The target is an NYN domain-containing protein from Campylobacterales.

Target sequence: MYSNFCYNTRLFKNIGDNLKKKVAIFVDWDNLRKDIAKLQNYSKHTNEQSIIDFQKNFDYNNSLHIIKLIEAFLENDEEIYRIFFYTAKPKNINEIPDVYKTEQDKNNYRKYEEKINNFLKEIATEPYIALRLGTIQYGNKLLPNGKLDAKQKQVDMLIGLDIAHVSYQKLADKVILFSKDSDMKPVLKVARTNGLTTIIPTLKESRHRVTYSLQLHSDLIREKSITEVLNSLKNENDLI

Starting binder sequence: DEEDLDPDDRFLRRLFGLRDDSARSAAYLLEALEVVERAARAAGGDPEAFDAAFRRIGREFVASGKLDPADLSPYLDQ

Backbone model:
């Protein structure tokens, strides 16, 4: 951008708009959901009002709440390129070997499947969302403890491919990675090597620490409070 | 800790023996990143050449058993 070509207020406004940094956002849903759940469950063991309020007022099964959390981590000079959202879609109960010996277990699984599928339908319609679905591989036999063997494929590979593609194609200026999995180090190295700023967001109150290894390969650990996230929800309602 | 899990995770753990495969996942990630790196080198900065190289090299890694075709399908079908 050449400041030499700015001869009037309109050009300065256009240059100001061009100074916004494009941010690609990558959400490991299982990692983020577990971090939130751990913090909300801690409300039983603390008098800290912000954590109590978080448990009462934030619903990680509500797609709008998730979008507002993500938006709370953006700065004013940042604009979204895309939000890549990663999770495993549950298989239909009829696609799973019949290990459910009780109707209650079958009914509980159907409720779980319906809940997740409805959440996925809702999040997929949000602006900038690119939904990426991992898979679950089931074994054919019960384990000795009576459970069905299941191997959830890690979404880390999908995240890695998307971050690398964005990085090599110069589609964004910054990466925000909603994952505290230290195995993501190679992915952050790719982004940084390609000149992208790497950011790991965390709630100040989080009970899930960002490891030293992950910090070494991130340009910024961006902290926001529960209060900032809850205020983002209130502004959506336009009622204060 | 089971108390730290959400209710769906607790339910699923009662039915499924969910295995942790973190070490294999890290090695698998490195194979996927190798496809991207090779595609970028082959493309020389041309976005259309990158997409073509990524599909070609990705298929080679699938054919050699290094990657699972299901894991690449979101990128091959985009």
């Amino acid at each position: 951008m050449y400041s030499n070509f700015c001869y009037n207020t309109r050009l300065f406004k256009n240059i100001g708009d061009n100074l916004k940094k494009k941010v690609a956002i990558f959400v490991d849903w299982d990692n983020l959901r577990k971090d939130i759940a751990k913090l909300q469950n801690y409300s039983k063991h603390t008098n800290e009002q912000s954590i109590i309020d978080f448990q009462k007022n934030f619903d990680y099964n509500n797609s709008l709440h998730i979008i507002k959390l993500i938006e709370a981590f953006l700065e004013n000079d940042e604009e979204i390129y895309r939000i890549f959202f990663y999770t495993a879609k549950p298989k239909n109960i009829n696609e799973i070997p019949d290990v459910y010996k009780t109707e209650q277990d079958k009914n509980n699984y159907r409720k779980y499947e319906e809940k997740i599928n409805n959440f996925l339908k809702e999040i997929a319609t949000e602006p900038y969302i690119a939904l990426r679905l991992g898979t679950i591989q089931y074994g054919n036999k019960l384990l000795p403890n009576g459970k069905l063997d299941a191997k959830q494929k890690q979404v880390d590979m999908l995240i890695g491919l998307d971050i690398a593609h964005v990085s090599y194609q110069k589609l964004a200026d910054k990466v925000i990675l909603f994952s505290k999995d230290s195995d993501m180090k190679p992915v952050l190295k790719v982004a940084r090597t390609n000149g992208l700023t790497t950011i790991i967001p965390t709630l100040k109150e989080s009970r899930h620490r960002v490891t030293y290894s992950l910090q070494l390969h991130s340009d910024l650990i961006r902290e926001k409070s529960i209060t900032e996230v809850l205020n983002s929800l209130k502004n959506e309602n336009d009622l204060i | 800790d089971e108390e730290d899990l959400d209710p769906d995770d607790r339910f699923l753990r009662r039915l499924f023996g969910l295995r942790d495969d973190s070490a294999r996942s890290a090695a698998y990630l490195l194979e996927a990143l190798e496809v991207v790196e090779r595609a970028a080198r082959a493309a020389g900065g041309d976005p259309e050449a990158f997409d073509a190289a990524f599909r070609r090299i990705g298929r080679e890694f699938v054919a050699s058993g290094k990657l699972d075709p299901a894991d690449l399908s979101p990128y091959l079908d985009q």

All structures here are generated by modelling, and every effect on binding is predicted from them rather than measured.

## Step 1: Positions 68 and 74

Mutating binder Asp68 to Asn and Pro74 to Ala gives a better predicted binder. Position 68 loses its salt bridge with target Lys153, and position 74 trades packing against target Leu158 for a glancing contact with Leu133. Binder Gln78 now rests against target Arg132. These contacts do not clearly explain the gain, and neither mutation can be credited alone. Both are carried forward.

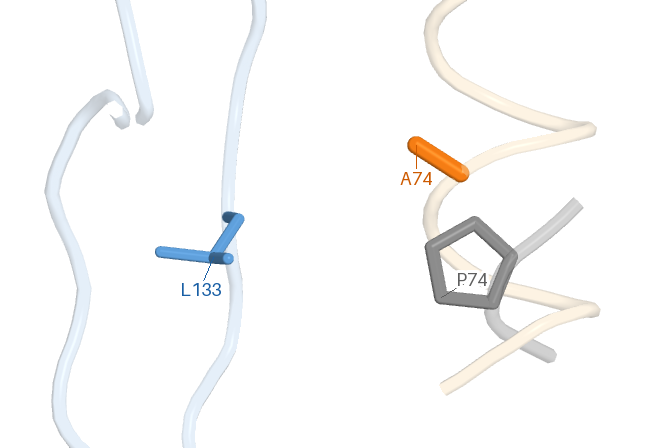
Pro74 to Ala beside target Leu133, with the old binder laid onto the new pose, the old side chain gray, the new one orange and the target blue. These views use one predicted model apiece and draw its polar contacts as dashes; the text goes by what most predictions agree on, which may be fewer bonds.

## Step 2: Position 35

With Val35 to Gln in the binder's second helix, the modelled interaction gets stronger. Neither side chain holds a steady contact with the target, so the effect is probably indirect. Binder Ala26 now meets target Asp183, binder Tyr28 and Leu29 lie against target Met157, and binder Arg19 no longer sits near the like charge of target Lys151. Binder Leu29 and Ala32 leave target Val187 and Leu161, respectively. This design becomes the running best.

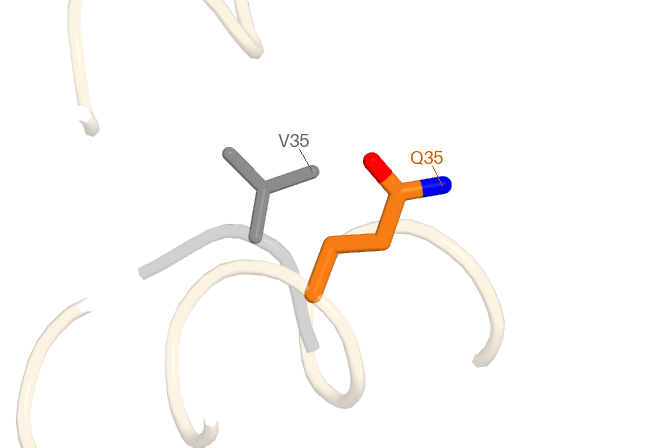
Val35 to Gln, with no target residue near enough to draw.

## Step 3: Position 78

Gln78 to Arg, at the binder's C-terminus, leaves predicted binding about the same. Gln rests against target Arg132, whereas Arg forms a salt bridge with target Asp162 and touches His165. It also brings a positive charge close to target Arg132, which may cancel the benefit. The running best keeps Gln78.

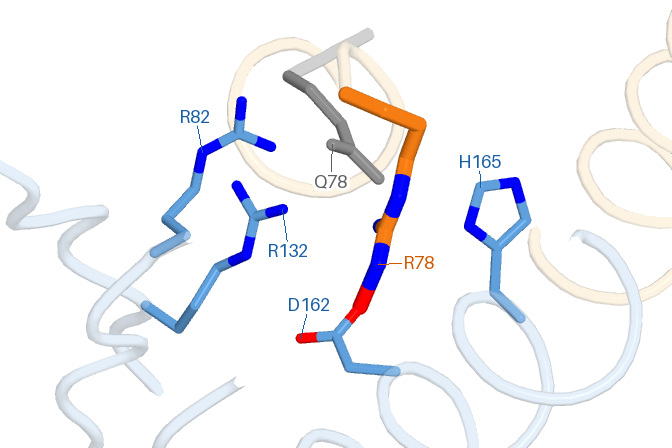
Gln78 to Arg among target Arg82, Arg132, Asp162 and His165.

## Step 4: Positions 4 and 66

The binder loop mutations Asp4 to Leu and Lys66 to Trp come out behind in the prediction. Leu4 keeps the contact with target Lys38 and the backbone hydrogen bond to Asn41, adding packing against target Asn41 and Tyr42. Trp66, like Lys, only grazes target Met157. Losses elsewhere may outweigh the added packing: binder Glu3 drops its bond to target Asn41, and binder Asn68 leaves target Lys153. Neither mutation is kept.

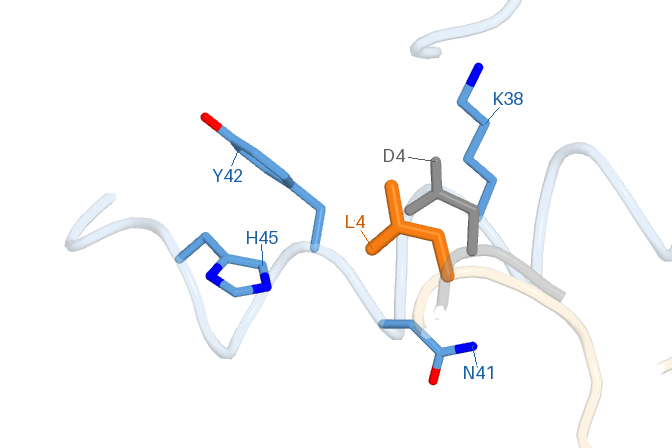
Asp4 to Leu beside target Lys38, Asn41, Tyr42 and His45.

## Step 5: Position 9

Asp9 to Trp, in the binder's first helix, is predicted to be severely damaging. Asp9 forms a salt bridge with target Arg33, while the variant cannot be placed on the target with confidence. The lost charge, the bulky ring or both could be responsible. Asp9 stays.

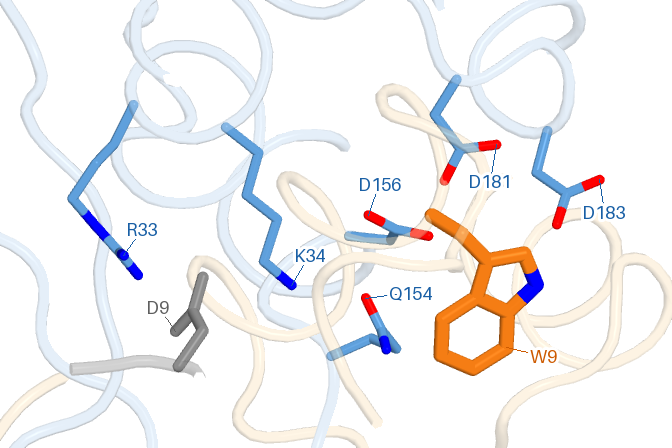
Asp9 to Trp, laid onto the earlier pose, with target Arg33, Lys34, Gln154, Asp156, Asp181 and Asp183.

## Step 6: Positions 6 and 78

Changing binder Asp6 to Val and Gln78 to Tyr yields a far poorer predicted binder. In the running best, Asp6 pairs with the charge of target Arg33 and both hydrogen bonds to and leans on target Tyr60, while Gln78 touches target Arg132. The variant has no reliable placement. Val cannot make Asp's polar interactions, a plausible cause, though Tyr78 may contribute. Both mutations are dropped.

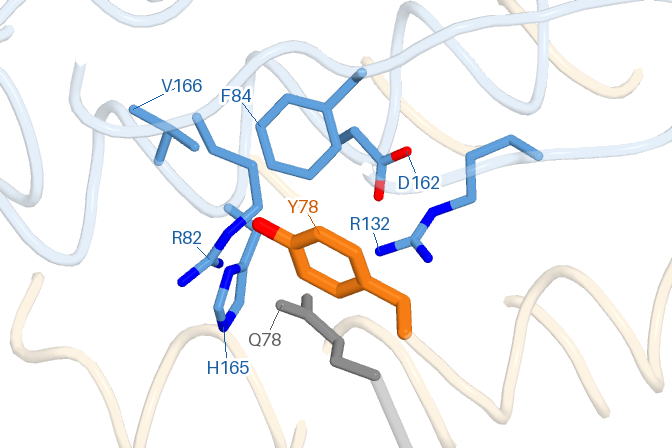
Gln78 to Tyr, laid onto the earlier pose, with target Arg82, Phe84, Arg132, Asp162, His165 and Val166.

## Step 7: Position 17

Gly17 to Phe, in the binder's strand, is predicted to be tolerated, with no clear gain. The backbone hydrogen bonds with target Leu148 and Ala150 survive, the ring reaches target Leu143, and binder Phe16 picks up target Val99. This position seems to work mainly through its backbone. The running best retains Gly17.

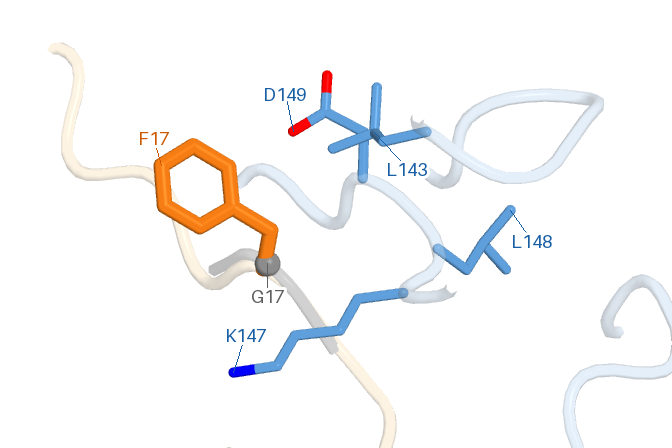
Gly17 to Phe near target Leu143, Lys147, Leu148 and Asp149.

## Step 8: Positions 15 and 75

When binder Leu15 to Glu is combined with Tyr75 to Lys, predicted binding is greatly reduced. Leu15 sits against target Tyr100 and Asp105 and pairs its backbone with target Leu148; Glu merely brushes target Lys147 and Leu148. Tyr75 lies along target Arg132, Leu158 and Asp162 and hydrogen bonds to the Leu158 backbone; Lys finds no lasting partner. The binder also shifts. Charged side chains probably replace this packing poorly, though the two effects cannot be separated. Neither mutation is kept.

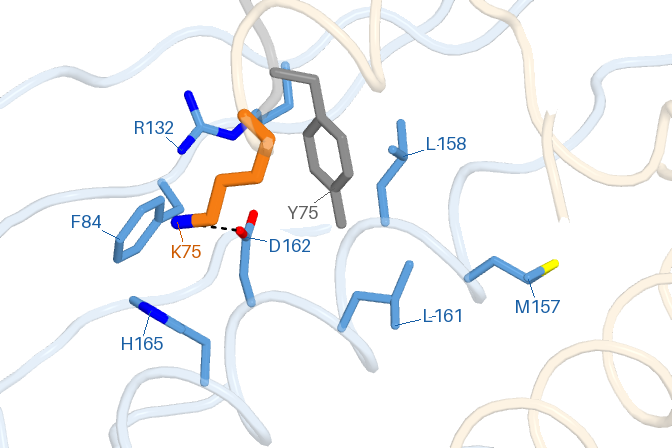
Tyr75 to Lys among target Phe84, Arg132, Met157, Leu158, Leu161, Asp162 and His165.

## Step 9: Positions 5 and 26

With binder Leu5 to Pro and Ala26 to Met, the modelled interaction gets much weaker. Position 5 exchanges a backbone hydrogen bond to target Asn41 for contact with Ala37, and position 26 moves from target Asp183 to Asp156. The pose changes, and binder Glu3 and Asp4 lose interactions with target Asn41, His45 and Lys38. Proline, rigid and lacking an amide hydrogen, may disrupt this loop, or the larger Met may displace the second helix. The running best stands.

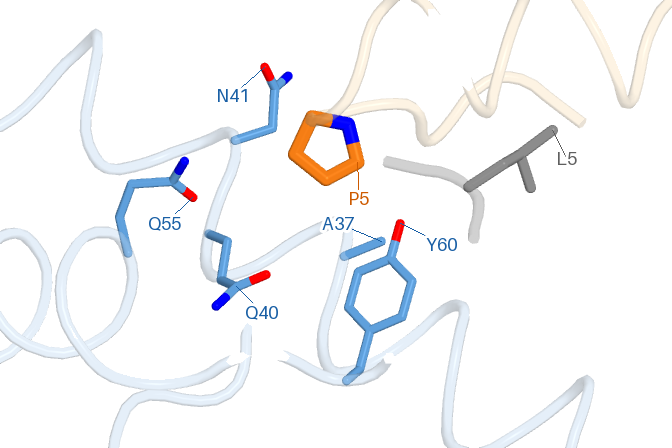
Leu5 to Pro, with the old binder laid onto the new pose, near target Ala37, Gln40, Asn41, Gln55 and Tyr60.

## Step 10: Position 29

Leu29 to Phe, in the binder's second helix, reduces predicted binding. The ring keeps Leu's contacts with target Met157 and Gly160 and extends to Met184, Pro186 and Val187. However, binder Ala26 parts from target Asp183, and binder Leu33 from target Val190. The larger side chain may gain its contacts by propping its neighbours away from the surface. Leu29 stays.

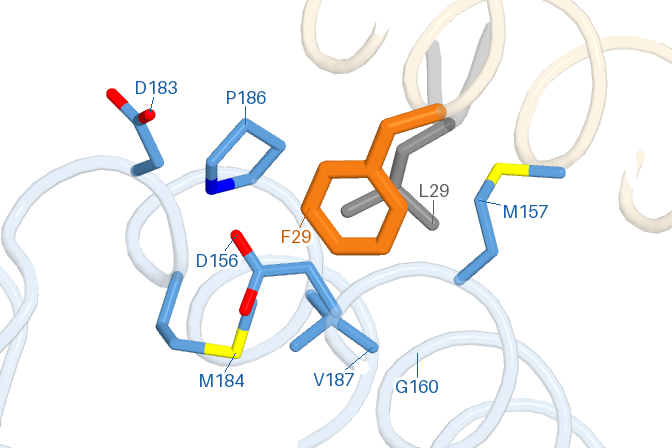
Leu29 to Phe among target Met157, Gly160, Asp183, Met184, Pro186 and Val187.

## Step 11: Positions 68 and 69

The binder loop mutations Asn68 to Val and Pro69 to Val come out about level in the prediction. In the running best, Asn68 makes backbone hydrogen bonds with target Thr135 and touches Lys153. Val68 contacts both without those bonds, and Val69 takes over Pro's place against target Leu158. The packing may compensate for the lost bonds, even as binder Phe16 leaves target Ala150. The pair is not carried forward.

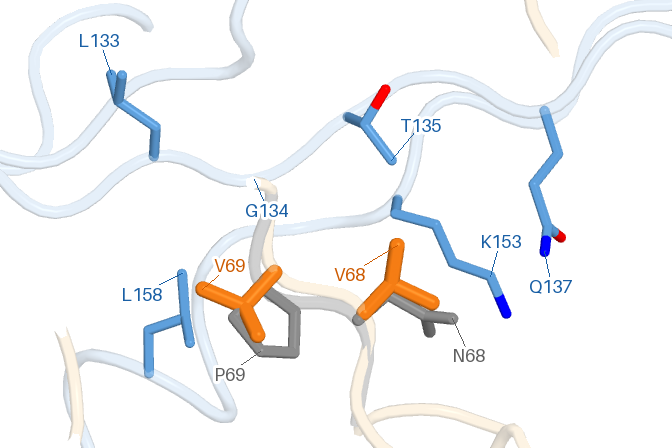
Asn68 to Val and Pro69 to Val beside target Leu133, Gly134, Thr135, Gln137, Lys153 and Leu158.

## Step 12: Position 13

After Arg13 to Gln in the binder's first helix, predicted binding is essentially unchanged. Both residues make a backbone hydrogen bond to target Lys147, which suggests the side chain matters little. The running best keeps Arg13.

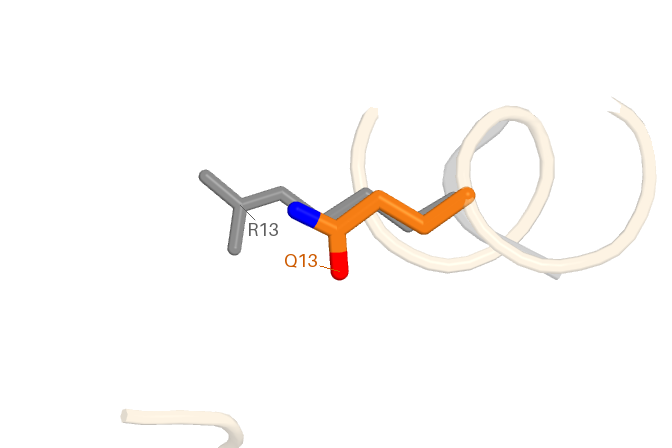
Arg13 to Gln, with no target residue within drawing range.

## Step 13: Position 67

Leu67 to Pro, in a binder loop, falls far behind in the prediction. Leu nestles against a hydrophobic patch formed by target Met157, Leu158 and Leu161, whereas Pro holds no stable contact. Binder Asn68 also loses its backbone pairing with target Thr135, and binder Pro69 leaves target Leu158. Proline probably both removes an anchor and distorts the loop. Leu67 stays.

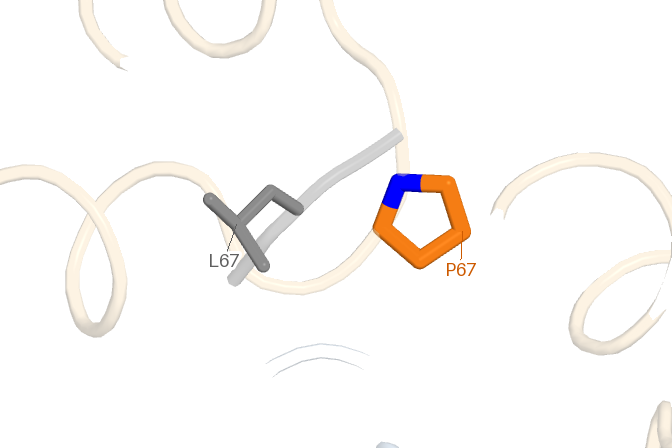
Leu67 to Pro, with the old binder laid onto the new pose and no target residue close enough to show.

## Step 14: Positions 9 and 29

Together, binder Asp9 to Tyr and Leu29 to Arg make a much poorer predicted binder. They replace the salt bridge partner of target Arg33 and a hydrophobic contact with target Met157 and Gly160, and no trustworthy pose emerges. The result echoes step 5, where another aromatic replaces Asp9, but a charge at position 29 could also be costly. Neither mutation is kept.

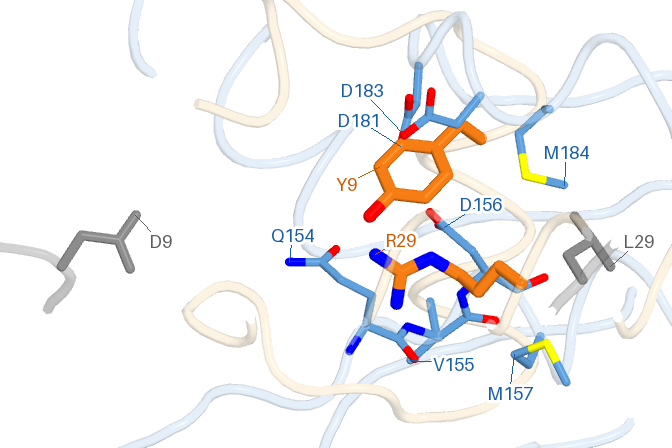
Leu29 to Arg and Asp9 to Tyr, laid onto the earlier pose, with target Gln154, Asp156, Met157, Asp181 and Asp183.

## Step 15: Positions 11 and 68

Binder Phe11 to Trp with Asn68 to Thr is predicted to be highly damaging. Phe11 fits against target Asn108 and Tyr109, and Asn68 engages target Thr135 and Lys153; the variant's placement is too uncertain to read new contacts. Since position 68 accepts the similarly shaped Val in step 11, crowding by Trp11 is the likelier cause, though it is not tested alone. The running best is unchanged.

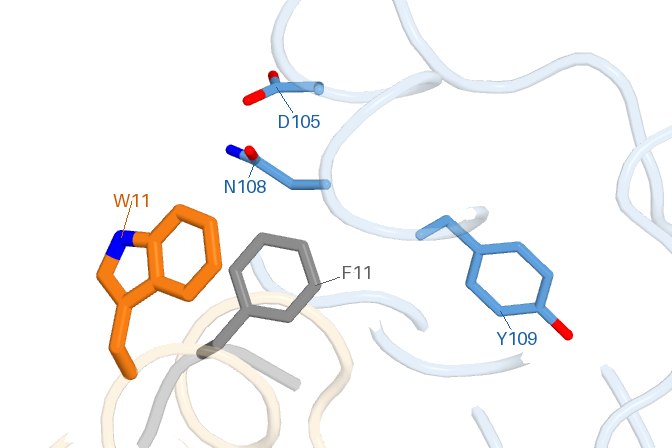
Phe11 to Trp beside target Asp105, Asn108 and Tyr109.

## The overall best and what the target wants

The overall best is the design from step 2, carrying Val35 to Gln, Asp68 to Asn and Pro74 to Ala. It is a far better predicted binder than the start, with a confidently modelled interface.

Final binder sequence: DEEDLDPDDRFLRRLFGLRDDSARSAAYLLEALEQVERAARAAGGDPEAFDAAFRRIGREFVASGKLNPADLSAYLDQ

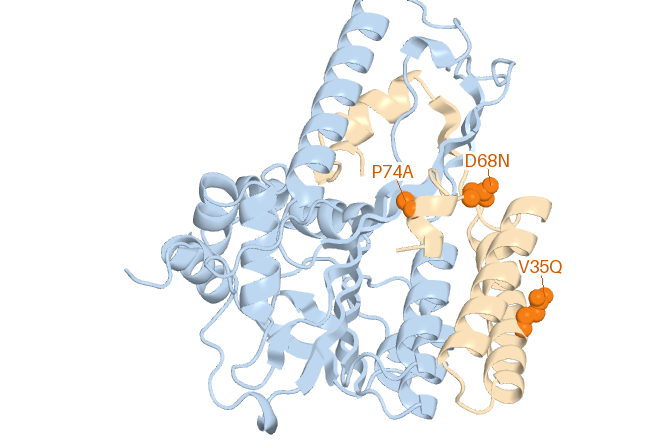
The final complex, with the target pale blue, the binder pale orange and side chains that differ from the start as orange spheres.

The predictions favor acidic residues facing target Arg33, at binder position 9 and, less certainly, position 6. Nearby, hydrophobic binder Phe11, Leu12, Leu15 and Phe16 cover the surface around target Tyr100, Tyr109 and Tyr112, while the binder's strand pairs its backbone with target Leu148, Ala150 and Gln152.

Around target Met157, Leu158 and Leu161, the predictions favor Leu at binder positions 29 and 67 and, on evidence from a paired change, Tyr at 75. The predicted gains come at positions 35, 68 and 74 and seem to act indirectly. Binder positions 13, 17 and 78, and the Val pair at 68 and 69, show some room for change without benefit.

In the binder, the predictions argue against aromatics at 9, Phe at 29 and Pro at 67. Paired changes also advise caution with Pro at 5, Trp at 11 and charges at 15, 29 or 75. Extra packing alone does not reliably improve predicted binding, especially when neighbouring residues lose their hold.